Mutating an antibody Fv against ZapA

The target is cell division protein ZapA from Tannerella: MKGDEFIIHLEIAGKQYPVKIRRGDERTEQRAREAAKRVQQMYLQRKAYFSKSLDDKDLLAMVAVQLAMDMIPLEEKNDTQPFVEKIQQWTERLEHYLKER

The starting Fv, numbered sequentially along its heavy chain (HC) and light chain (LC): VH: EVQLQESGPSLVKPSQTLSLTCSVTGDSSSNFPDSWIRKFPGNKLEYMGYIVYSGETDYHPSLKSRISITRDTSKNQYYLQLNSVTTEDTATYYCASGFRDVWGAGTTVTVSS VL: DIVLTQSPATLSVTPGDSVSLSCRASQSVDFVLHWYQQKSHESPRLLIKYADILASGIPSRFSGSGSGTDFTLSINSVETEDFGMYFCQQALEVPLTFGGGTKLEIK

The predicted pose of the binder on its target:
Amino acid sequence: MKGDEFIIHLEIAGKQYPVKIRRGDERTEQRAREAAKRVQQMYLQRKAYFSKSLDDKDLLAMVAVQLAMDMIPLEEKNDTQPFVEKIQQWTERLEHYLKER
Amino acid sequence: EVQLQESGPSLVKPSQTLSLTCSVTGDSSSNFPDSWIRKFPGNKLEYMGYIVYSGETDYHPSLKSRISITRDTSKNQYYLQLNSVTTEDTATYYCASGFRDVWGAGTTVTVSS
Amino acid sequence: DIVLTQSPATLSVTPGDSVSLSCRASQSVDFVLHWYQQKSHESPRLLIKYADILASGIPSRFSGSGSGTDFTLSINSVETEDFGMYFCQQALEVPLTFGGGTKLEIK
């Protein structure tokens, strides 16, 4: 178990960051690489427009805020409890209907 | 979905000021850069400049002495003002949102005596 | 200013052909190179962002490659709706600049 990790390097804003990945955990590796790619794209978008007044720290702070803002609606939308409640209501209605018929 | 629409005159006389409005509808809560691009006869595209949410602007060096881009966030509008136009300013003018890759339909402006 | 040179200026093809369009930058733009399509009487439409990322809603017959100074837009099996102008744009540094365009037309 302790020897089953390897290091990948994620590039963000011209610097590389080592991240340990458990060998065989391809899903986590793919997510880490996709996340770094998205952060890099968002950073480059902002750098093109703000580099006169903002340094890399500022640009990455803007990216972090935007990602946090994007996460809030997704967490609310991905809450399946309203669907579960609706399905339960339909199931109860169908069971009642079938009993009386 | 963000939508952009240009409005303003289609004909301007030389030496006058060209004034265009871009109206933004949809998700107006996002603070995306707002820009103006023009397409000359012959299909050459020129990025004219932009304004960011803080009010900072940057302009193409060839236009810097006579261009102004401003914004009214309460109306979800931003504006292009180009002073002292000549026939070389005849073009189709587009507004665009930089982060959302959305362009307006464009408005053709002819500068003619 | 970063100058983008597109070639060829005009490319005449038959639907079903595969084509490649070139964009060369006067200095490195890293990967910050976008491709746009503009059909007659329409606004430009983003096809490829950051050299090789397909924009949302764009058919997979479009692809991009390259980095630094040399970039290619490829269309596998051109369809009749693909005819029009194609522009590259660098967004690494201001002033943001466009290439002169490639006209894709029916042979």

Nothing here is measured experimentally; all structures and binding effects are computational predictions.

1. Q: Would S to N at HC position 54 hurt the binder's grip on the target? A: No, it is predicted to improve it. The serine, in CDR-H2, has no steady contact, while the longer asparagine just reaches target S53. A polar partner may suit that loop residue, though so light a touch explains little. This mutant becomes the template, the design that new mutations build on.

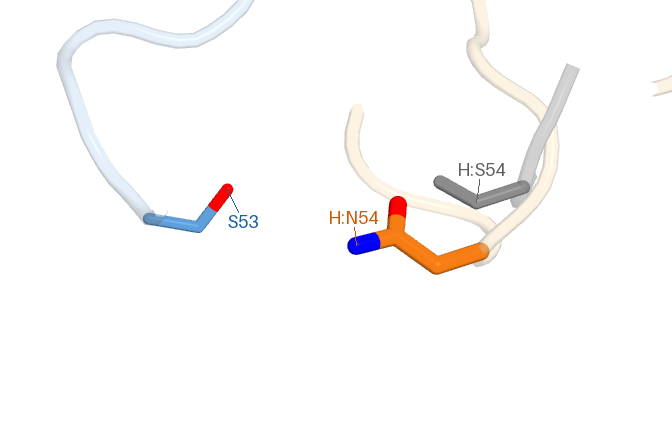
S to N at HC position 54 beside target S53, with the old side chain gray, the new one orange and the target blue. Each close-up shows one of several predicted models, with close polar atoms joined by dashes; the text goes by what most predictions agree on, which may be fewer bonds.

2. Q: Do P to V at HC position 33, F to L at LC 31 and A to G at LC 91 make a better binder? A: Yes, by prediction they do. In CDR-H1, valine keeps proline's contact with target Y49 and adds F50. LC L31 keeps target K37 but loses Q41, and LC G91 eases off target Q45. Elsewhere, HC F32 gains target M62 and HC R100 hydrogen-bonds to target Y49. Fuller coverage of the two aromatic rings may help, but no mutation can take sole credit. All three enter the template.

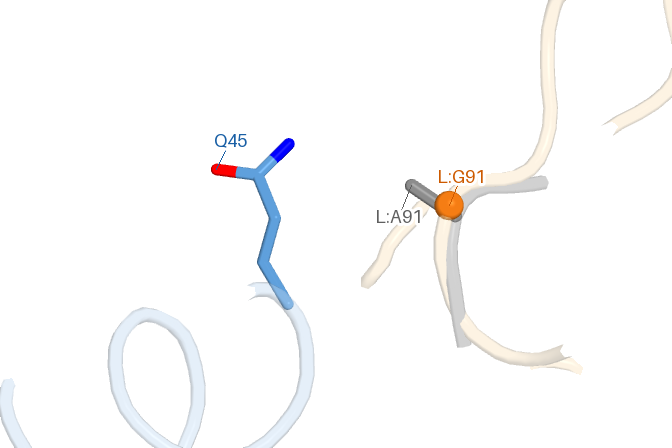
A to G at LC position 91, beside target Q45.

3. Q: Would D to N at LC position 30 tighten or loosen the grip? A: Neither, the prediction suggests. Both side chains rest against target L44 from CDR-L1, so this contact probably has no use for the charge. The template stays.

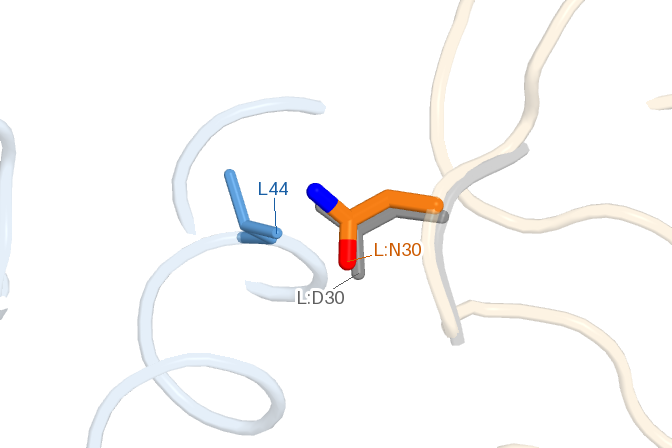
D to N at LC position 30, beside target L44.

4. Q: Are Y to E at HC position 50, D to E at LC 52 and I to W at LC 53 bad news for binding? A: Yes, predicted binding is far worse. In the template, HC Y50 lies against target Y49 and hydrogen-bonds to its backbone, LC D52 forms a salt bridge with target K37, and LC I53 meets target R38. The mutant cannot be placed reliably, so its contacts are unknown. Trading an aromatic ring for a charge beside target Y49 is one plausible cause.

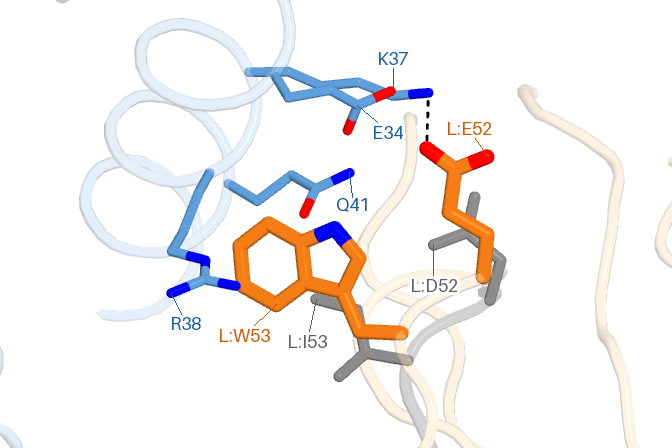
I to W at LC position 53 and D to E at LC 52, with target E34, K37, R38 and Q41.

5. Q: Would Y to F at HC position 53 and L to Q at LC 31 hurt the grip? A: No, binding is expected to hold steady. HC F53 keeps target F50 and adds L98, suggesting the hydroxyl is dispensable. LC residues 30 to 32 gain hydrogen bonds to target Q41, which may merely replace bonds to water. Neither mutation is kept.

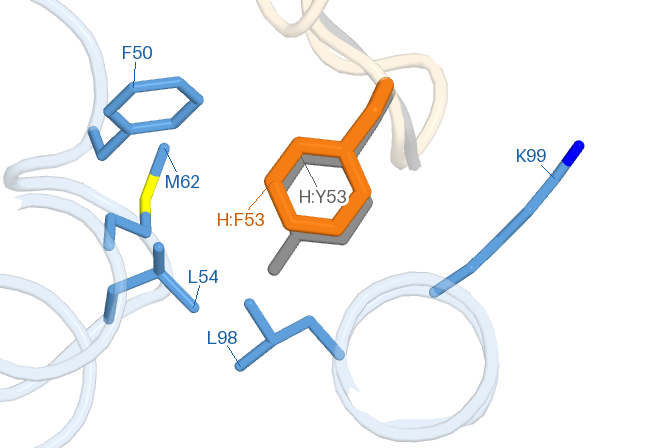
Y to F at HC position 53, with the old binder overlaid on the new pose near target F50, L54, M62, L98 and K99.

6. Q: Do F to Y at HC position 32, F to S at HC 99, D to S at LC 30 and I to V at LC 53 make a better binder? A: No, a far worse one in the prediction. HC F99, in CDR-H3, nestles among target Q45, R46, Y49 and F50, and serine holds none of them. HC Y32 picks up the last three, but both LC positions loosen and HC R100 loses its bond to target Y49. Losing the central ring is the likeliest cause, though it is not tested alone.

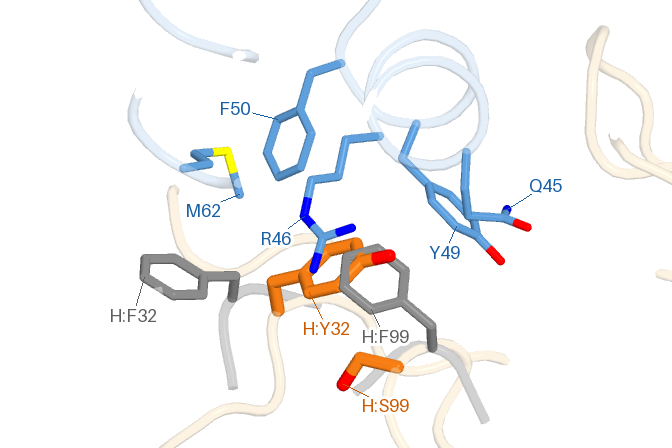
F to Y at HC position 32 and F to S at HC 99, with target Q45, R46, Y49, F50 and M62.

7. Q: Would D to N at LC position 52 tighten or loosen the grip? A: Likely neither, as modelled. The salt bridge from CDR-L2 to target K37 fades to a glancing contact, so that charge pair apparently contributes little. The template keeps its aspartate.

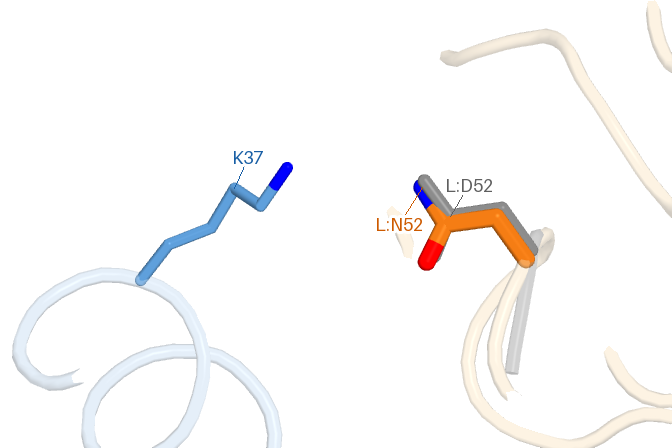
D to N at LC position 52, beside target K37.

8. Q: Are Y to W at HC position 53 and E to P at LC 93 bad news for binding? A: Yes, very bad news, by prediction. HC Y53 sits against target F50, while LC E93 only grazes target A48. The mutant has no dependable bound structure, so contacts cannot explain the drop. Tryptophan might crowd its site, or proline might distort CDR-L3.

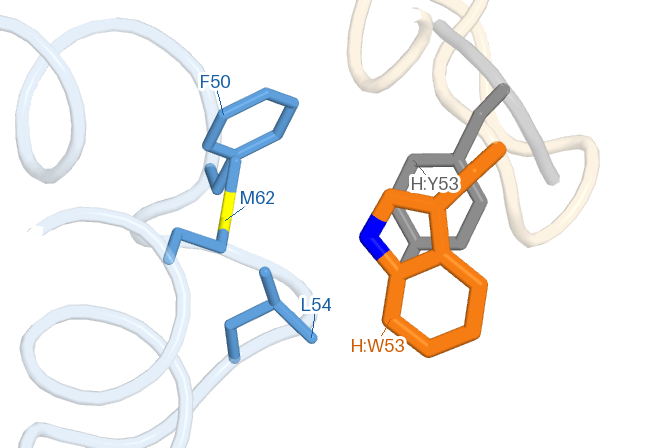
Y to W at HC position 53, with target F50, L54 and M62.

9. Q: Would V to I at HC position 52 and I to Q at LC 53 hurt the grip? A: No, the computed grip improves. HC I52 meets target F50 as valine does, with one more carbon to offer. LC Q53 trades packing against target R38 for light contact with R38 and Q41, polar surroundings that may suit an amide. HC Y50 loses its bond to the target Y49 backbone, so the contacts give no clear explanation. Both mutations join the template.

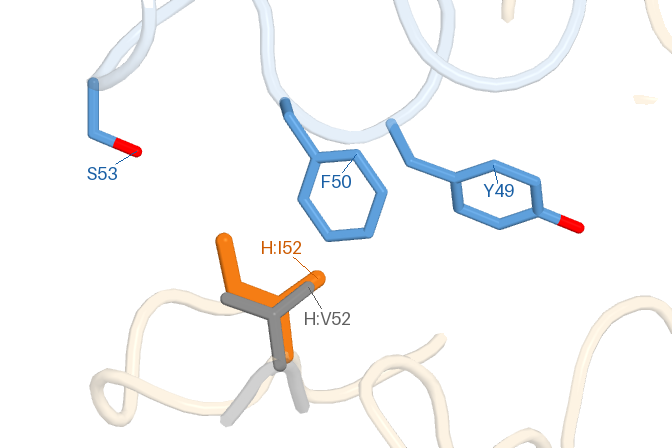
V to I at HC position 52, with target Y49, F50 and S53.

10. Q: Do R to W at HC position 100 and H to T at LC 34 make a better binder? A: No, it is predicted to be about the same. Hydrogen bonds from HC R100 to target Y49 and from LC H34 to target Q45 both disappear, leaving only the tryptophan brushing Y49. Neither bond seems essential. The template is unchanged.

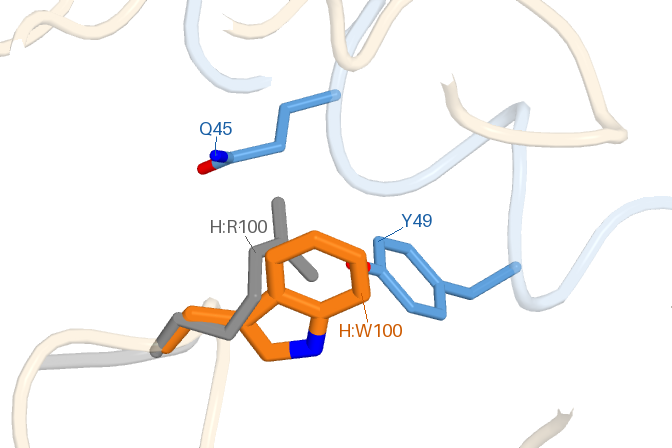
R to W at HC position 100, with target Q45 and Y49.

11. Q: Would V to Q at LC position 94 tighten or loosen the grip? A: Neither is expected. Valine skims target A48 from CDR-L3, whereas glutamine hydrogen-bonds to its backbone. The bond may only repay the cost of ordering a flexible side chain. The template keeps valine.

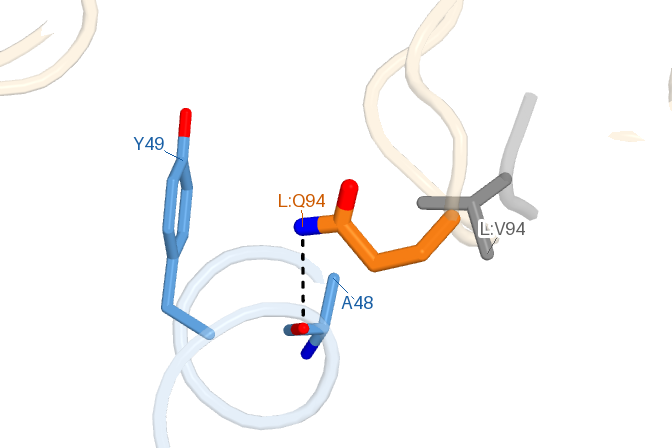
V to Q at LC position 94, with target A48 and Y49.

12. Q: Are Y to F at LC position 50, G to N at LC 91 and L to W at LC 92 bad news for binding? A: Yes, predicted binding weakens. Without the hydroxyl, LC F50 loses a hydrogen bond to target Q45, as well as contact with M42. LC N91 gains a bond to target Y49, but LC W92 only grazes target L44, and CDR-L1 loses contacts with target K37 and L44. Extra bulk in CDR-L3 may be shifting the light chain.

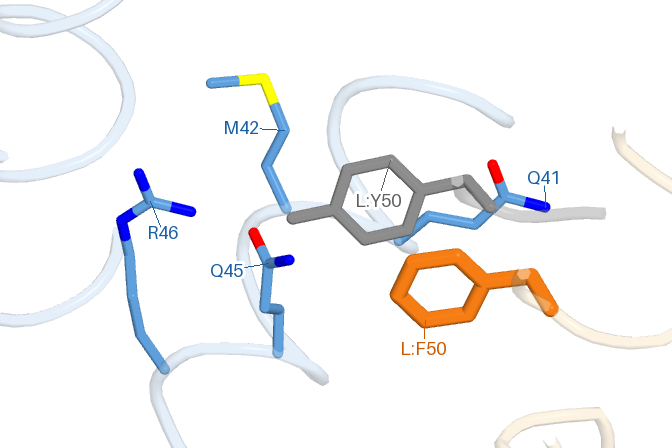
Y to F at LC position 50, with target Q41, M42, Q45 and R46.

13. Q: Would V to A at HC position 33 hurt the grip? A: Yes, it is predicted to weaken binding. Valine presses against target Y49 and F50, while alanine scarcely reaches F50, and HC Y53 also loses target L54. As a lone mutation, this suggests that the position needs enough nonpolar bulk to meet the rings.

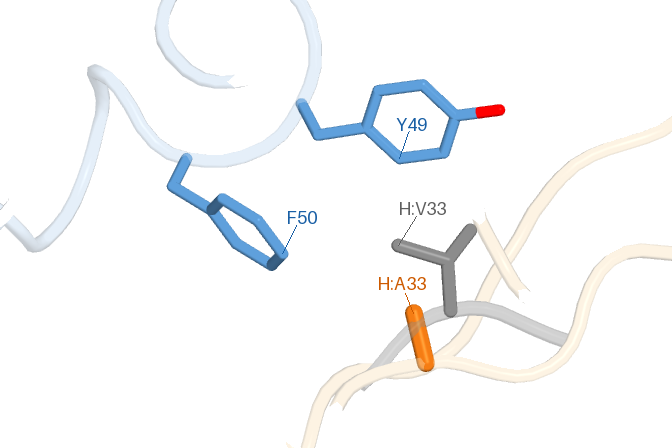
V to A at HC position 33, with target Y49 and F50.

14. Q: Do E to Y at HC position 56 and L to G at LC 92 make a better binder? A: No, a worse one, as computed. HC Y56 settles against target S53, which the glutamate only skims, but LC G92 gives up leucine's packing against target L44. Glycine may slacken CDR-L3, or the negative charge near target K52 may be missed.

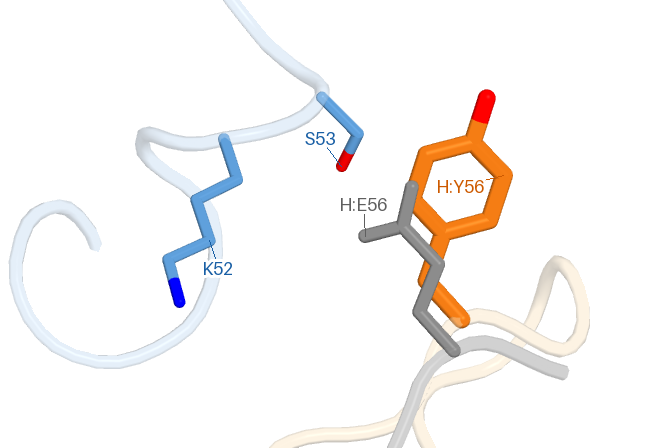
E to Y at HC position 56, with target K52 and S53.

15. Q: Would F to Y at HC position 99, Q to S at LC 53, G to W at LC 91 and E to V at LC 93 tighten or loosen the grip? A: Loosen it greatly, the prediction says. HC Y99 keeps the same neighbors, LC S53 bonds to target Q41, LC W91 meets target Q45, A48 and Y49, and LC V93 makes no steady contact. Farther out, contacts with target K37, S53 and M62 are lost. Added bulk in the middle may pry the edges apart.

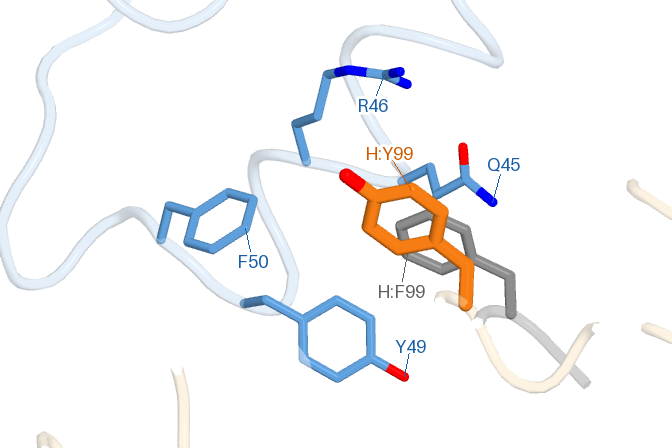
F to Y at HC position 99, with target Q45, R46, Y49 and F50.

16. Q: Is V to A at LC position 94 bad news for binding? A: Yes, modelled binding is worse. Alanine loses valine's faint contact with target A48, although HC Y50 regains its bond to the target Y49 backbone. Reach may matter here, but these small changes do not fully explain the result.

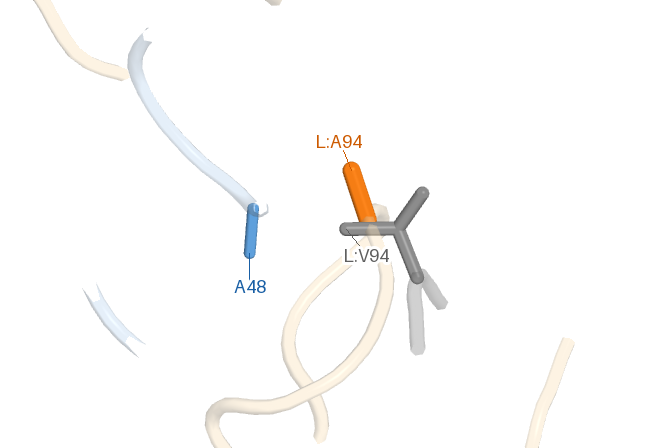
V to A at LC position 94, beside target A48.

17. Q: Would Y to G at HC position 50 and D to F at LC 30 hurt the grip? A: Yes, predicted binding falls sharply. Glycine removes a ring that lies against target Y49, and phenylalanine adds bulk where aspartate meets target L44. No trustworthy bound structure emerges. As in mutant 4, suspicion falls on losing HC Y50, though neither mutant isolates it.

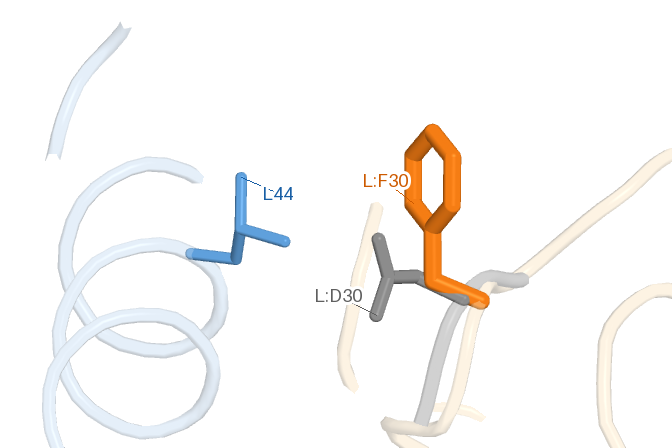
D to F at LC position 30, beside target L44.

18. Q: Do F to L at HC position 32, R to H at HC 100, L to V at LC 92 and V to Q at LC 94 make a better binder? A: Yes, they are predicted to. HC H100 preserves the hydrogen bond to target Y49, LC Q94 adds one to the target A48 backbone, and LC V32 gains target Q41. The smaller HC L32 eases off target F50 and M62, as LC V92 does from target L44. LC Q94 alone is neutral, so the gain presumably involves the others, perhaps through an easier fit. All four are kept.

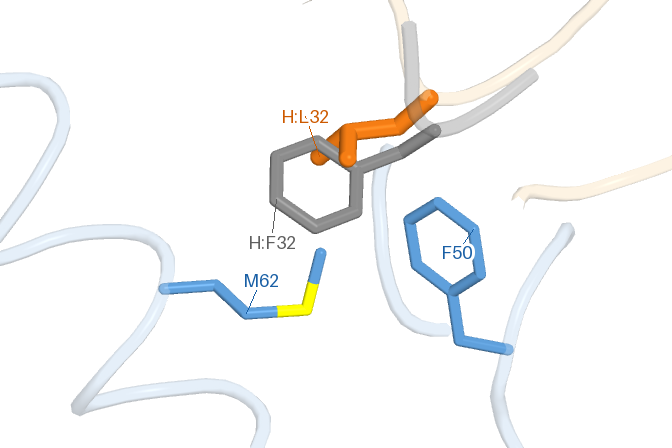
F to L at HC position 32, with target F50 and M62.

Mutant 18 is the best design overall. It is predicted to bind far better than the starting Fv, with moderate confidence in its modelled interface.

Its sequence: VH: EVQLQESGPSLVKPSQTLSLTCSVTGDSSSNLVDSWIRKFPGNKLEYMGYIIYNGETDYHPSLKSRISITRDTSKNQYYLQLNSVTTEDTATYYCASGFHDVWGAGTTVTVSS VL: DIVLTQSPATLSVTPGDSVSLSCRASQSVDLVLHWYQQKSHESPRLLIKYADQLASGIPSRFSGSGSGTDFTLSINSVETEDFGMYFCQQGVEQPLTFGGGTKLEIK

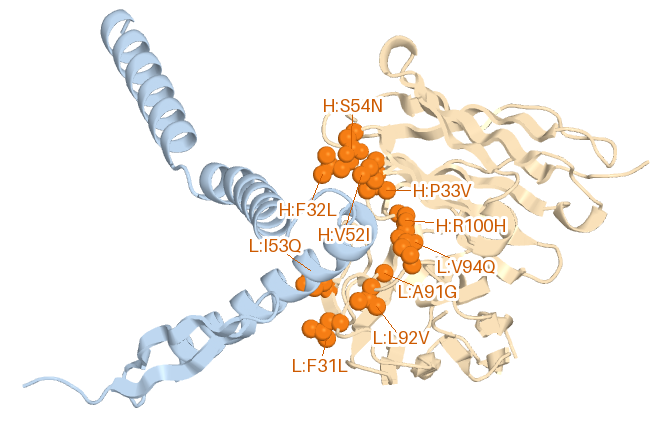
The whole final complex, with ZapA pale blue, the binder pale orange and side chains that differ from the start as orange spheres.

So what does ZapA want from a binder? The predictions favor an aromatic and aliphatic cradle around target Y49 and F50. HC Y50, Y53 and F99 supply rings, while HC V33, HC I52 and LC L96 supply branched nonpolar side chains. HC Y47 and H100 add hydrogen bonds to target Y49. Along the helical stretch from target Q41 to A48, the favored light chain packs with V32 and Y50, keeps position 91 tiny, and has valine or glutamine at 94 to reach target A48.

The predictions disfavor alanine at HC 33 or LC 94, each tested alone. Combined mutants also warn, less directly, against removing the rings at HC 50 and 99, enlarging LC 91, or putting tryptophan at position 53 of either chain. Individual polar contacts seem to count for less than fit: losing the salt bridge to target K37 or adding hydrogen bonds to target Q41 leaves predicted binding about the same.